# Redesigning a nanobody against YurZ

The target was YurZ, an alkylhydroperoxidase/carboxymuconolactone decarboxylase family protein from Actinomycetes.

Target: MSVDDAVAALLESVLPGEAPLAETLMRMHSDVQARSGLDDRTYLLVRIAALVAVDAPASSYVVNLTVADELGITADDVRGVLIALAPLVGSARAFSGAEKALSALATARRL

Starting binder, numbered sequentially: QVQLVESGGGLVQPGRSLRLSCAASGYKNSILYMAWYRQAPGKQRELVASIFGSIITIYADSVKGRFTISRDNGKNTVYLQMNSLKPEDTAVYYCNVPSPDYWGQGTQVTVSS

Computed backbone of the complex, before any changes:
Amino acid sequence: MSVDDAVAALLESVLPGEAPLAETLMRMHSDVQARSGLDDRTYLLVRIAALVAVDAPASSYVVNLTVADELGITADDVRGVLIALAPLVGSARAFSGAEKALSALATARRL
Amino acid sequence: QVQLVESGGGLVQPGRSLRLSCAASGYKNSILYMAWYRQAPGKQRELVASIFGSIITIYADSVKGRFTISRDNGKNTVYLQMNSLKPEDTAVYYCNVPSPDYWGQGTQVTVSS
């Protein structure tokens, strides 16, 4: 199974038969990027921090980190975010976030 | 000064292929989402395909398996490869970036004997 097939299957499992909803959410992603006034790197780093803080599911990490290359985010950047967050979110949530974020980044890079 | 420019439209026979391009310029940030819409005479504009980043794609049911949206990594040019064209695909095809909502001028695709 190709990585493209894996990403498509994941999106379908989260939003089955909801292509208009998925399209709407991705358009909103683009809209909030533009409206935020944040540069590309800051924008994605903030979103990664939020995912860790709310203990988001792995699928949310995949969707957000699929654009890491476009926004100039590396694995070292992700590790830096986790280090910065650890005192605020605690070690358990930081380790959970590390596993999900780095796995999602590796998946996006294979694509 | 944001600008979207479509190209690649034309007149083709049913069953043939066309490749559309949309070049975006003037954006401050990297563009995350780009889409192709089409509008046939007397009809509402409809989503054909969209791409998030360079990987995540969404297609209208009517074109799935026949059309492929793609983009060069980190670039602001998106492509629509349209295979197995049918008369029902006849429309003006528009490129869209939704923040703020920018649209190209459109490129005509006509599929006819």

All structures and outcomes here were computed, not measured.

## Trial 1: glycine 53 to glutamate

With the binder's glycine 53 changed to glutamate, predicted affinity fell sharply. This CDR2 glycine had just grazed the target's Val67 and Glu70, and the variant had no reliable pose. A larger, acidic side chain may have been crowded or repelled there.

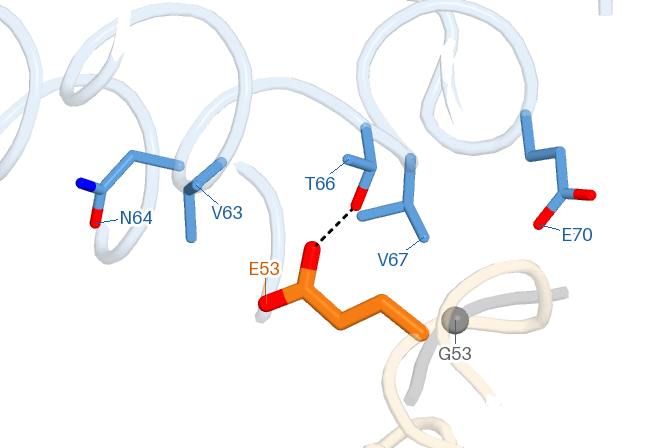
Glycine 53 to glutamate near Val67 and Glu70, with old side chains gray, new ones orange and target residues blue. Dashes in these pictures mark polar contacts in a single prediction; some don't hold up in repeat predictions, and the text doesn't count them.

## Trial 2: phenylalanine 52 to arginine

The arginine 52 variant was expected to bind less avidly than the running best. CDR2's phenylalanine had rested against the target's Met26, His29, Thr66 and Val67. Arginine could not be placed confidently, perhaps because charge suited this largely nonpolar patch poorly.

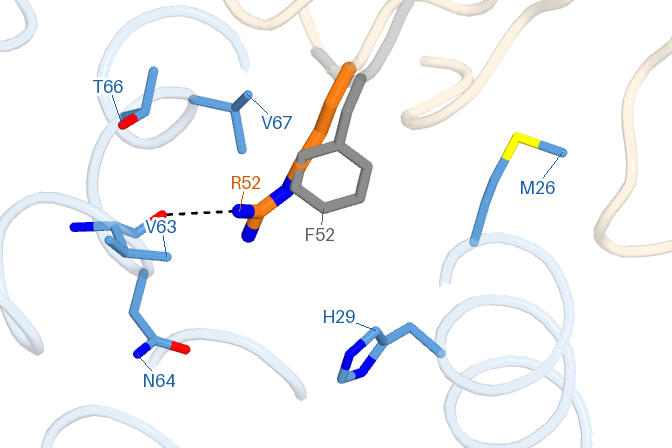
Phenylalanine 52 to arginine near the target's Met26, His29 and Val67.

## Trial 3: leucine 32 to arginine

Leucine 32 to arginine severely compromised predicted affinity. This CDR1 leucine had nestled among the target's His29, Gln33, Val67 and Leu71. No dependable pose emerged, suggesting little room for a long, charged residue.

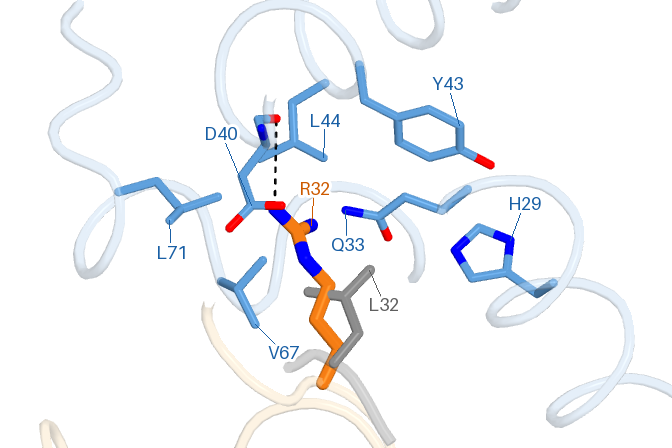
Leucine 32 to arginine near the target's His29, Gln33 and Leu71.

## Trial 4: serine 30 to aspartate

Serine 30 to aspartate was computed to be affinity-lowering. In CDR1, the serine had hydrogen-bonded to the target's Gln33, Asp40 and Glu70 backbone. The new pose was uncertain, plausibly because neighboring acids repelled the aspartate.

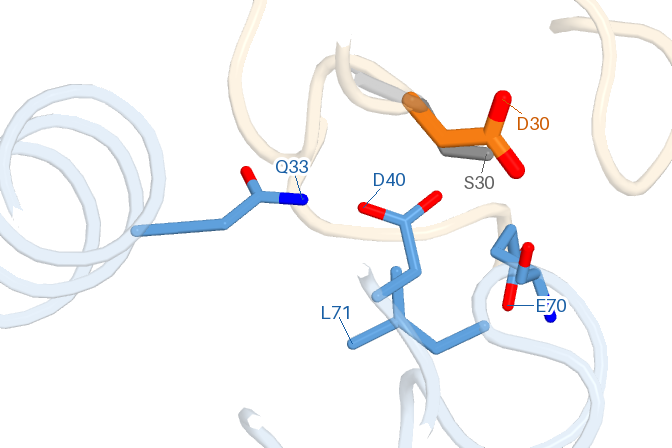
Serine 30 to aspartate near the target's Asp40 and Glu70.

## Trial 5: leucine 32 to proline, glycine 53 to lysine, isoleucine 56 to leucine

Predicted affinity following proline 32, lysine 53 and leucine 56 turned out far lower. CDR2's Ile56 had touched the target's Leu11, Met26 and Thr66. With three changes and no trustworthy pose, blame could not be assigned.

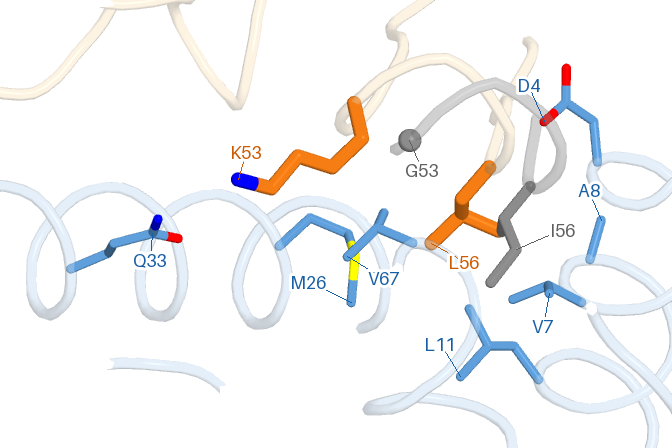
Isoleucine 56 to leucine and glycine 53 to lysine, with the target's Leu11, Met26 and Val67.

## Trial 6: serine 30 to isoleucine

Next to the running best, the isoleucine 30 variant was predicted to bind better. It gave up serine's side-chain hydrogen bonds but kept backbone bonds to the target's Gln33 and Asp40. Both it and the binder's Asn29 now leaned against Asp40, so snugger packing probably outweighed the loss. The change was carried forward.

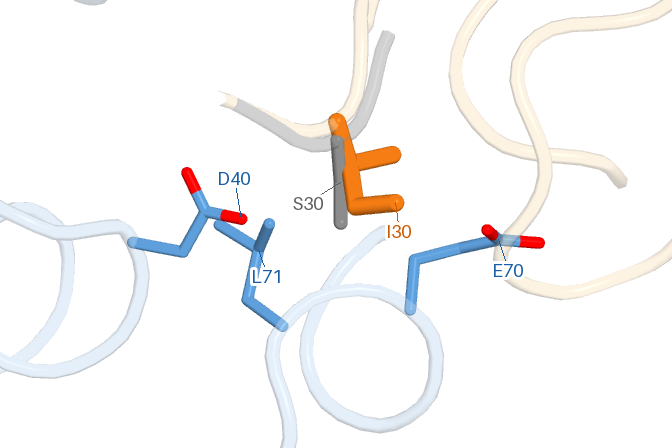
Serine 30 to isoleucine near the target's Asp40, Glu70 and Leu71.

## Trial 7: leucine 32 to serine

With leucine 32 changed to serine, modelled affinity fell. Serine hydrogen-bonded to the target's Gln33 but abandoned His29, Val67 and Leu71, and the binder's Phe52 also left Val67. In this setting, the new bond apparently could not repay the lost packing.

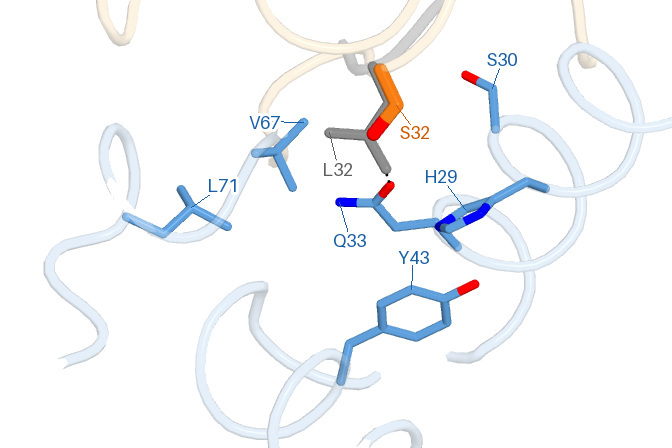
Leucine 32 to serine near the target's Gln33, Val67 and Leu71.

## Trial 8: leucine 32 to serine, phenylalanine 52 to tyrosine, proline 98 to serine

The variant with serine 32, tyrosine 52 and serine 98 was expected to bind less avidly. Ser32 again shed leucine's nonpolar contacts, Tyr52 traded the target's Val67 for Thr66, and CDR3's Ser98 added hydrogen bonds to the target's Arg27 and Ser30. Meanwhile, the binder's Asn29 and Ile30 lost contacts, so a loosened CDR1 may have cancelled any gains.

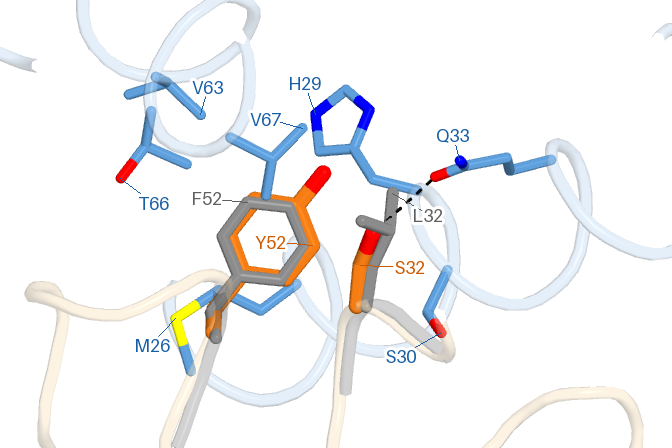
Phenylalanine 52 to tyrosine and leucine 32 to serine, with the target's Met26, His29 and Gln33.

## Trial 9: glycine 53 to serine

Glycine 53 to serine badly compromised predicted affinity. No credible pose replaced glycine's light touch on the target's Val67 and Glu70. With the binder's Leu32 and Phe52 in place, even a small side chain seemed hard to accommodate.

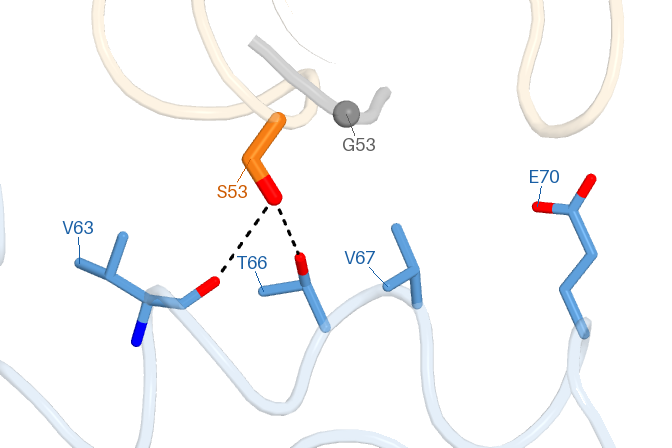
Glycine 53 to serine near the target's Thr66, Val67 and Glu70.

## Trial 10: leucine 32 to tyrosine, glycine 53 to alanine, serine 99 to aspartate

Together, tyrosine 32, alanine 53 and aspartate 99 were computed to be strongly affinity-lowering. Ala53 gained a backbone bond to the target's Thr66, but Tyr32 lacked leucine's contacts with the target's Ser30 and Leu71. In CDR3, Asp99 brought like charge close to the target's Asp31. Repulsion may have contributed, though no change was isolated.

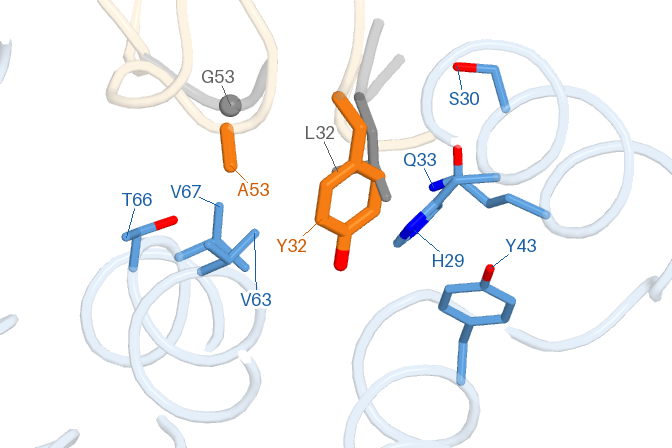
Leucine 32 to tyrosine and glycine 53 to alanine, with the target's His29, Gln33 and Thr66.

## Trial 11: asparagine 29 to glycine, isoleucine 30 to arginine, phenylalanine 52 to tyrosine

Predicted affinity following glycine 29, arginine 30 and tyrosine 52 turned out much lower. CDR1's Asn29 and Ile30 had both held the target's Asp40. Replacing them may have freed that end of the interface, but the pose was too uncertain to tell.

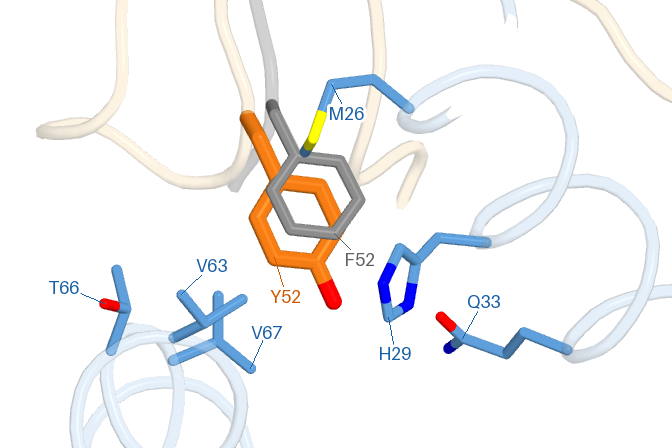
Phenylalanine 52 to tyrosine near the target's Met26, His29 and Val67.

## Trial 12: leucine 32 to serine, phenylalanine 52 to tyrosine, glycine 53 to serine

Next to the running best, the variant with serine 32, tyrosine 52 and serine 53 was predicted to bind better. Ser32 bonded to the target's Gln33, Tyr52 shifted from Val67 to Val63, and Ser53 hydrogen-bonded to Thr66 and the Val63 backbone. The binder's Ile30 took over Val67 and Leu71, which Leu32 had covered.

Each serine had lowered predicted affinity alone, so the changes seemed to depend on one another, perhaps by letting the loops settle differently. All three were carried forward.

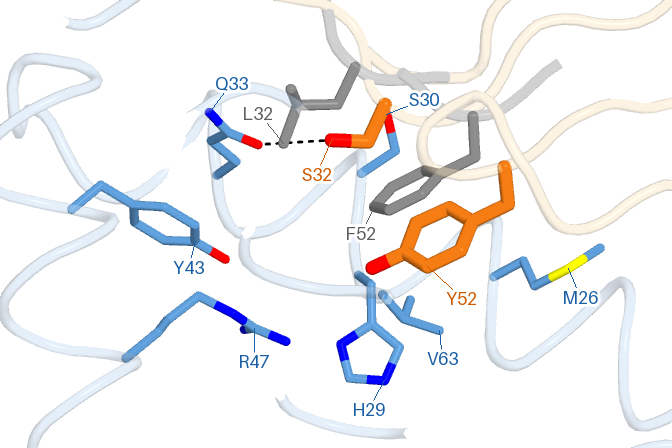
Leucine 32 to serine and phenylalanine 52 to tyrosine, with the target's His29, Gln33 and Val63.

## Trial 13: serine 50 to glycine

With serine 50 changed to glycine, predicted affinity fell steeply. This CDR2 hydroxyl had bonded to the target's Glu23, whereas glycine made no lasting contact. The binder's Tyr37 picked up Glu23, but CDR1 contacts were lost, suggesting that the serine helped position the whole binder.

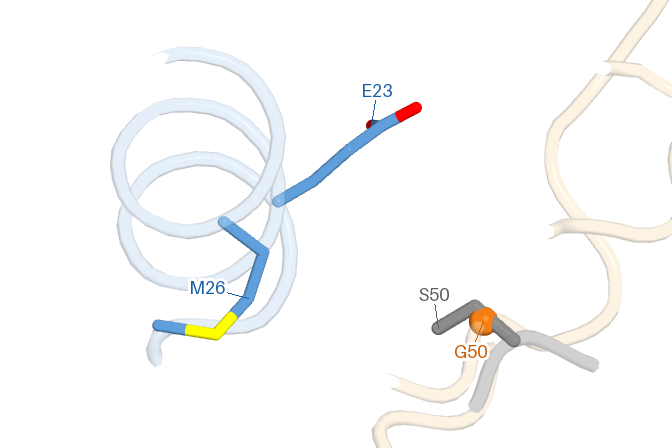
Serine 50 to glycine near the target's Glu23 and Met26.

## Trial 14: isoleucine 31 to asparagine, serine 50 to lysine, serine 99 to phenylalanine

The variant with asparagine 31, lysine 50 and phenylalanine 99 was expected to bind far less avidly. CDR1's Ile31 had only brushed the target, while the serines had bonded to its Glu23 and Asp31. Bulkier replacements may have disrupted those bonds, but no reliable pose showed which change mattered.

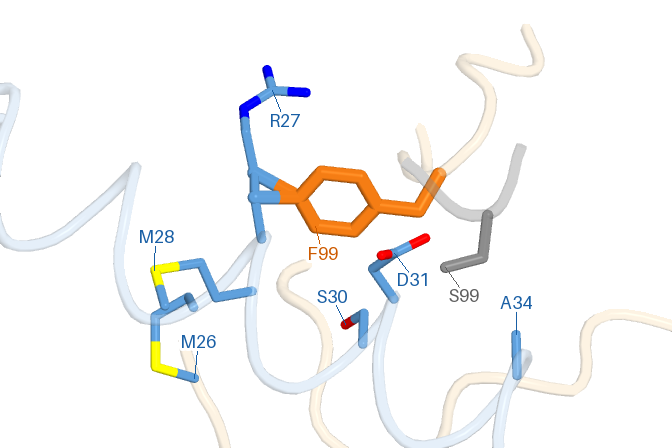
Serine 99 to phenylalanine near the target's Arg27, Asp31 and Ala34.

## Trial 15: isoleucine 30 to arginine

Isoleucine 30 to arginine heavily compromised predicted affinity. Isoleucine had fitted against the target's Asp40, Val67 and Leu71, and arginine yielded no convincing pose. Despite the nearby acid, this site apparently preferred compact nonpolar packing to either charge.

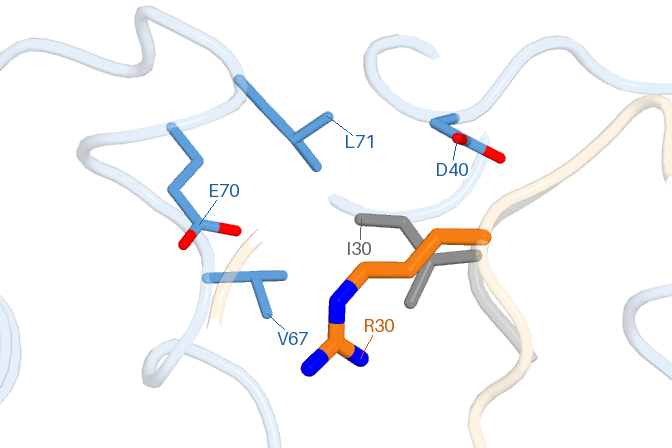
Isoleucine 30 to arginine near the target's Asp40, Val67 and Leu71.

## Trial 16: asparagine 29 to glycine

Asparagine 29 to glycine was computed to be strongly affinity-lowering. The amide had bonded to the target's Asp40 and Leu38 backbone, whereas glycine merely skimmed Asp40. The binder's Ser32 and Tyr33 also lost backbone bonds to the target's Ser30, suggesting that asparagine anchored the loop.

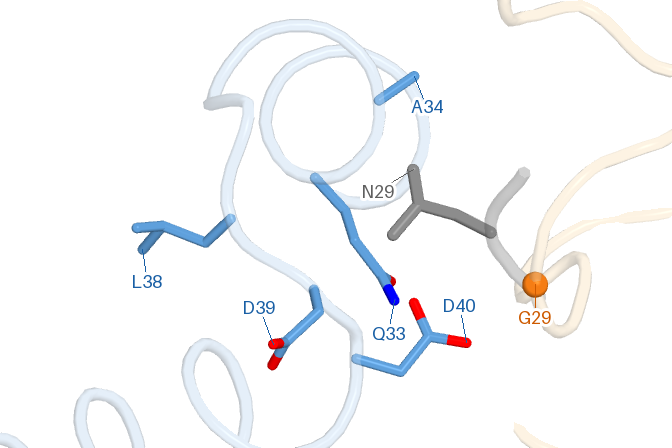
Asparagine 29 to glycine near the target's Leu38 and Asp40.

## Trial 17: proline 98 to serine

Predicted affinity following proline 98 to serine turned out higher. Proline had simply rested on the target's Arg27. Serine kept that contact and added hydrogen bonds to the Arg27 backbone and the target's Ser30, probably using donors that proline lacks. Although the binder's Ser99 lost its bond to Asp31, the change was carried forward.

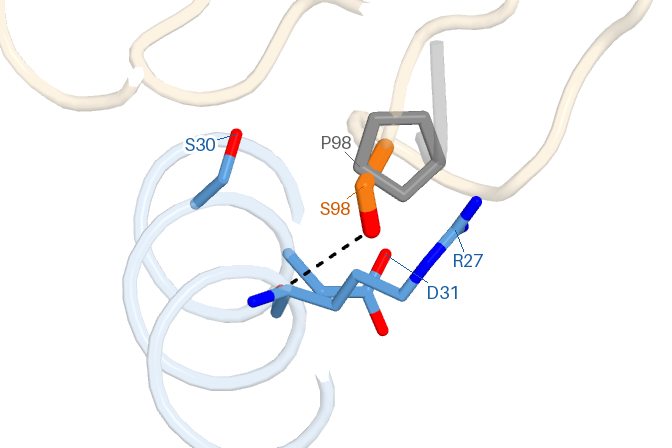
Proline 98 to serine near the target's Arg27, Ser30 and Asp31.

## Trial 18: isoleucine 31 to leucine

Next to the running best, the leucine 31 variant was predicted to bind far worse. Isoleucine had hardly touched the target's Ser30, yet leucine left no dependable pose. The contacts did not explain this.

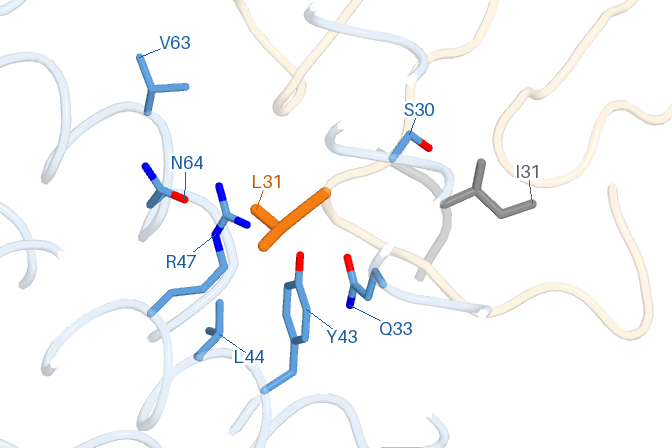
Isoleucine 31 to leucine, laid onto the earlier pose near the target's Ser30 and Gln33.

## Trial 19: asparagine 29 to phenylalanine

With asparagine 29 changed to phenylalanine, predicted affinity fell sharply. The pose became uncertain, plausibly because a phenyl ring could not reproduce the amide's bonds to the target's Leu38 and Asp40.

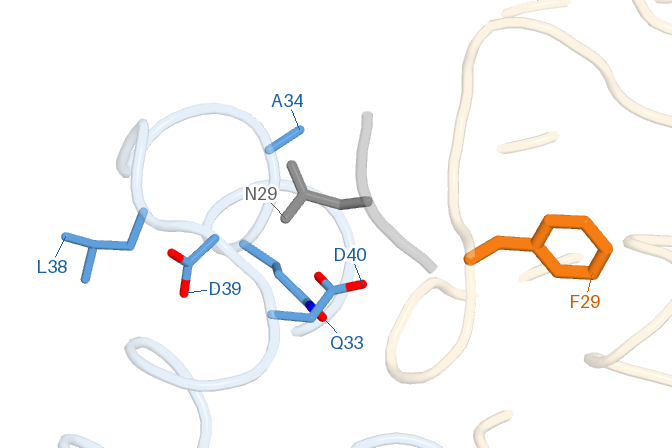
Asparagine 29 to phenylalanine, laid onto the earlier pose near the target's Leu38 and Asp40.

## The final design and what YurZ wanted

The overall best came from trial 17 and carried Ile30, Ser32, Tyr52, Ser53 and Ser98. Its modelled interface was confident, and it was predicted to bind far better than the start.

Final binder: QVQLVESGGGLVQPGRSLRLSCAASGYKNIISYMAWYRQAPGKQRELVASIYSSIITIYADSVKGRFTISRDNGKNTVYLQMNSLKPEDTAVYYCNVSSPDYWGQGTQVTVSS

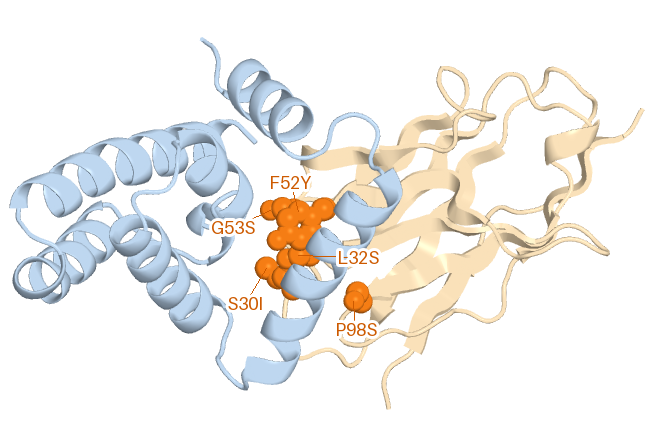
The final complex, target pale blue and binder pale orange, with side chains that differ from the start as orange spheres.

In CDR1, the predictions favored asparagine at 29, bonding to the target's Leu38 and Asp40, and nonpolar isoleucine at 30, against Val67 and Leu71. In CDR2, they favored a hydroxyl at 50 for the target's Glu23 and an aromatic ring at 52 against Met26 and His29. Serines at 32 and 53 helped only as a set with Tyr52. Ser98 offered hydrogen bonds at the target's Arg27, which the binder's unchanged Tyr37, Asn96 and Asp101 also held.

The predictions argued against charged replacements at binder positions 30, 32, 52 and 53, against giving up Asn29 or Ser50, and against even a conservative swap at Ile31.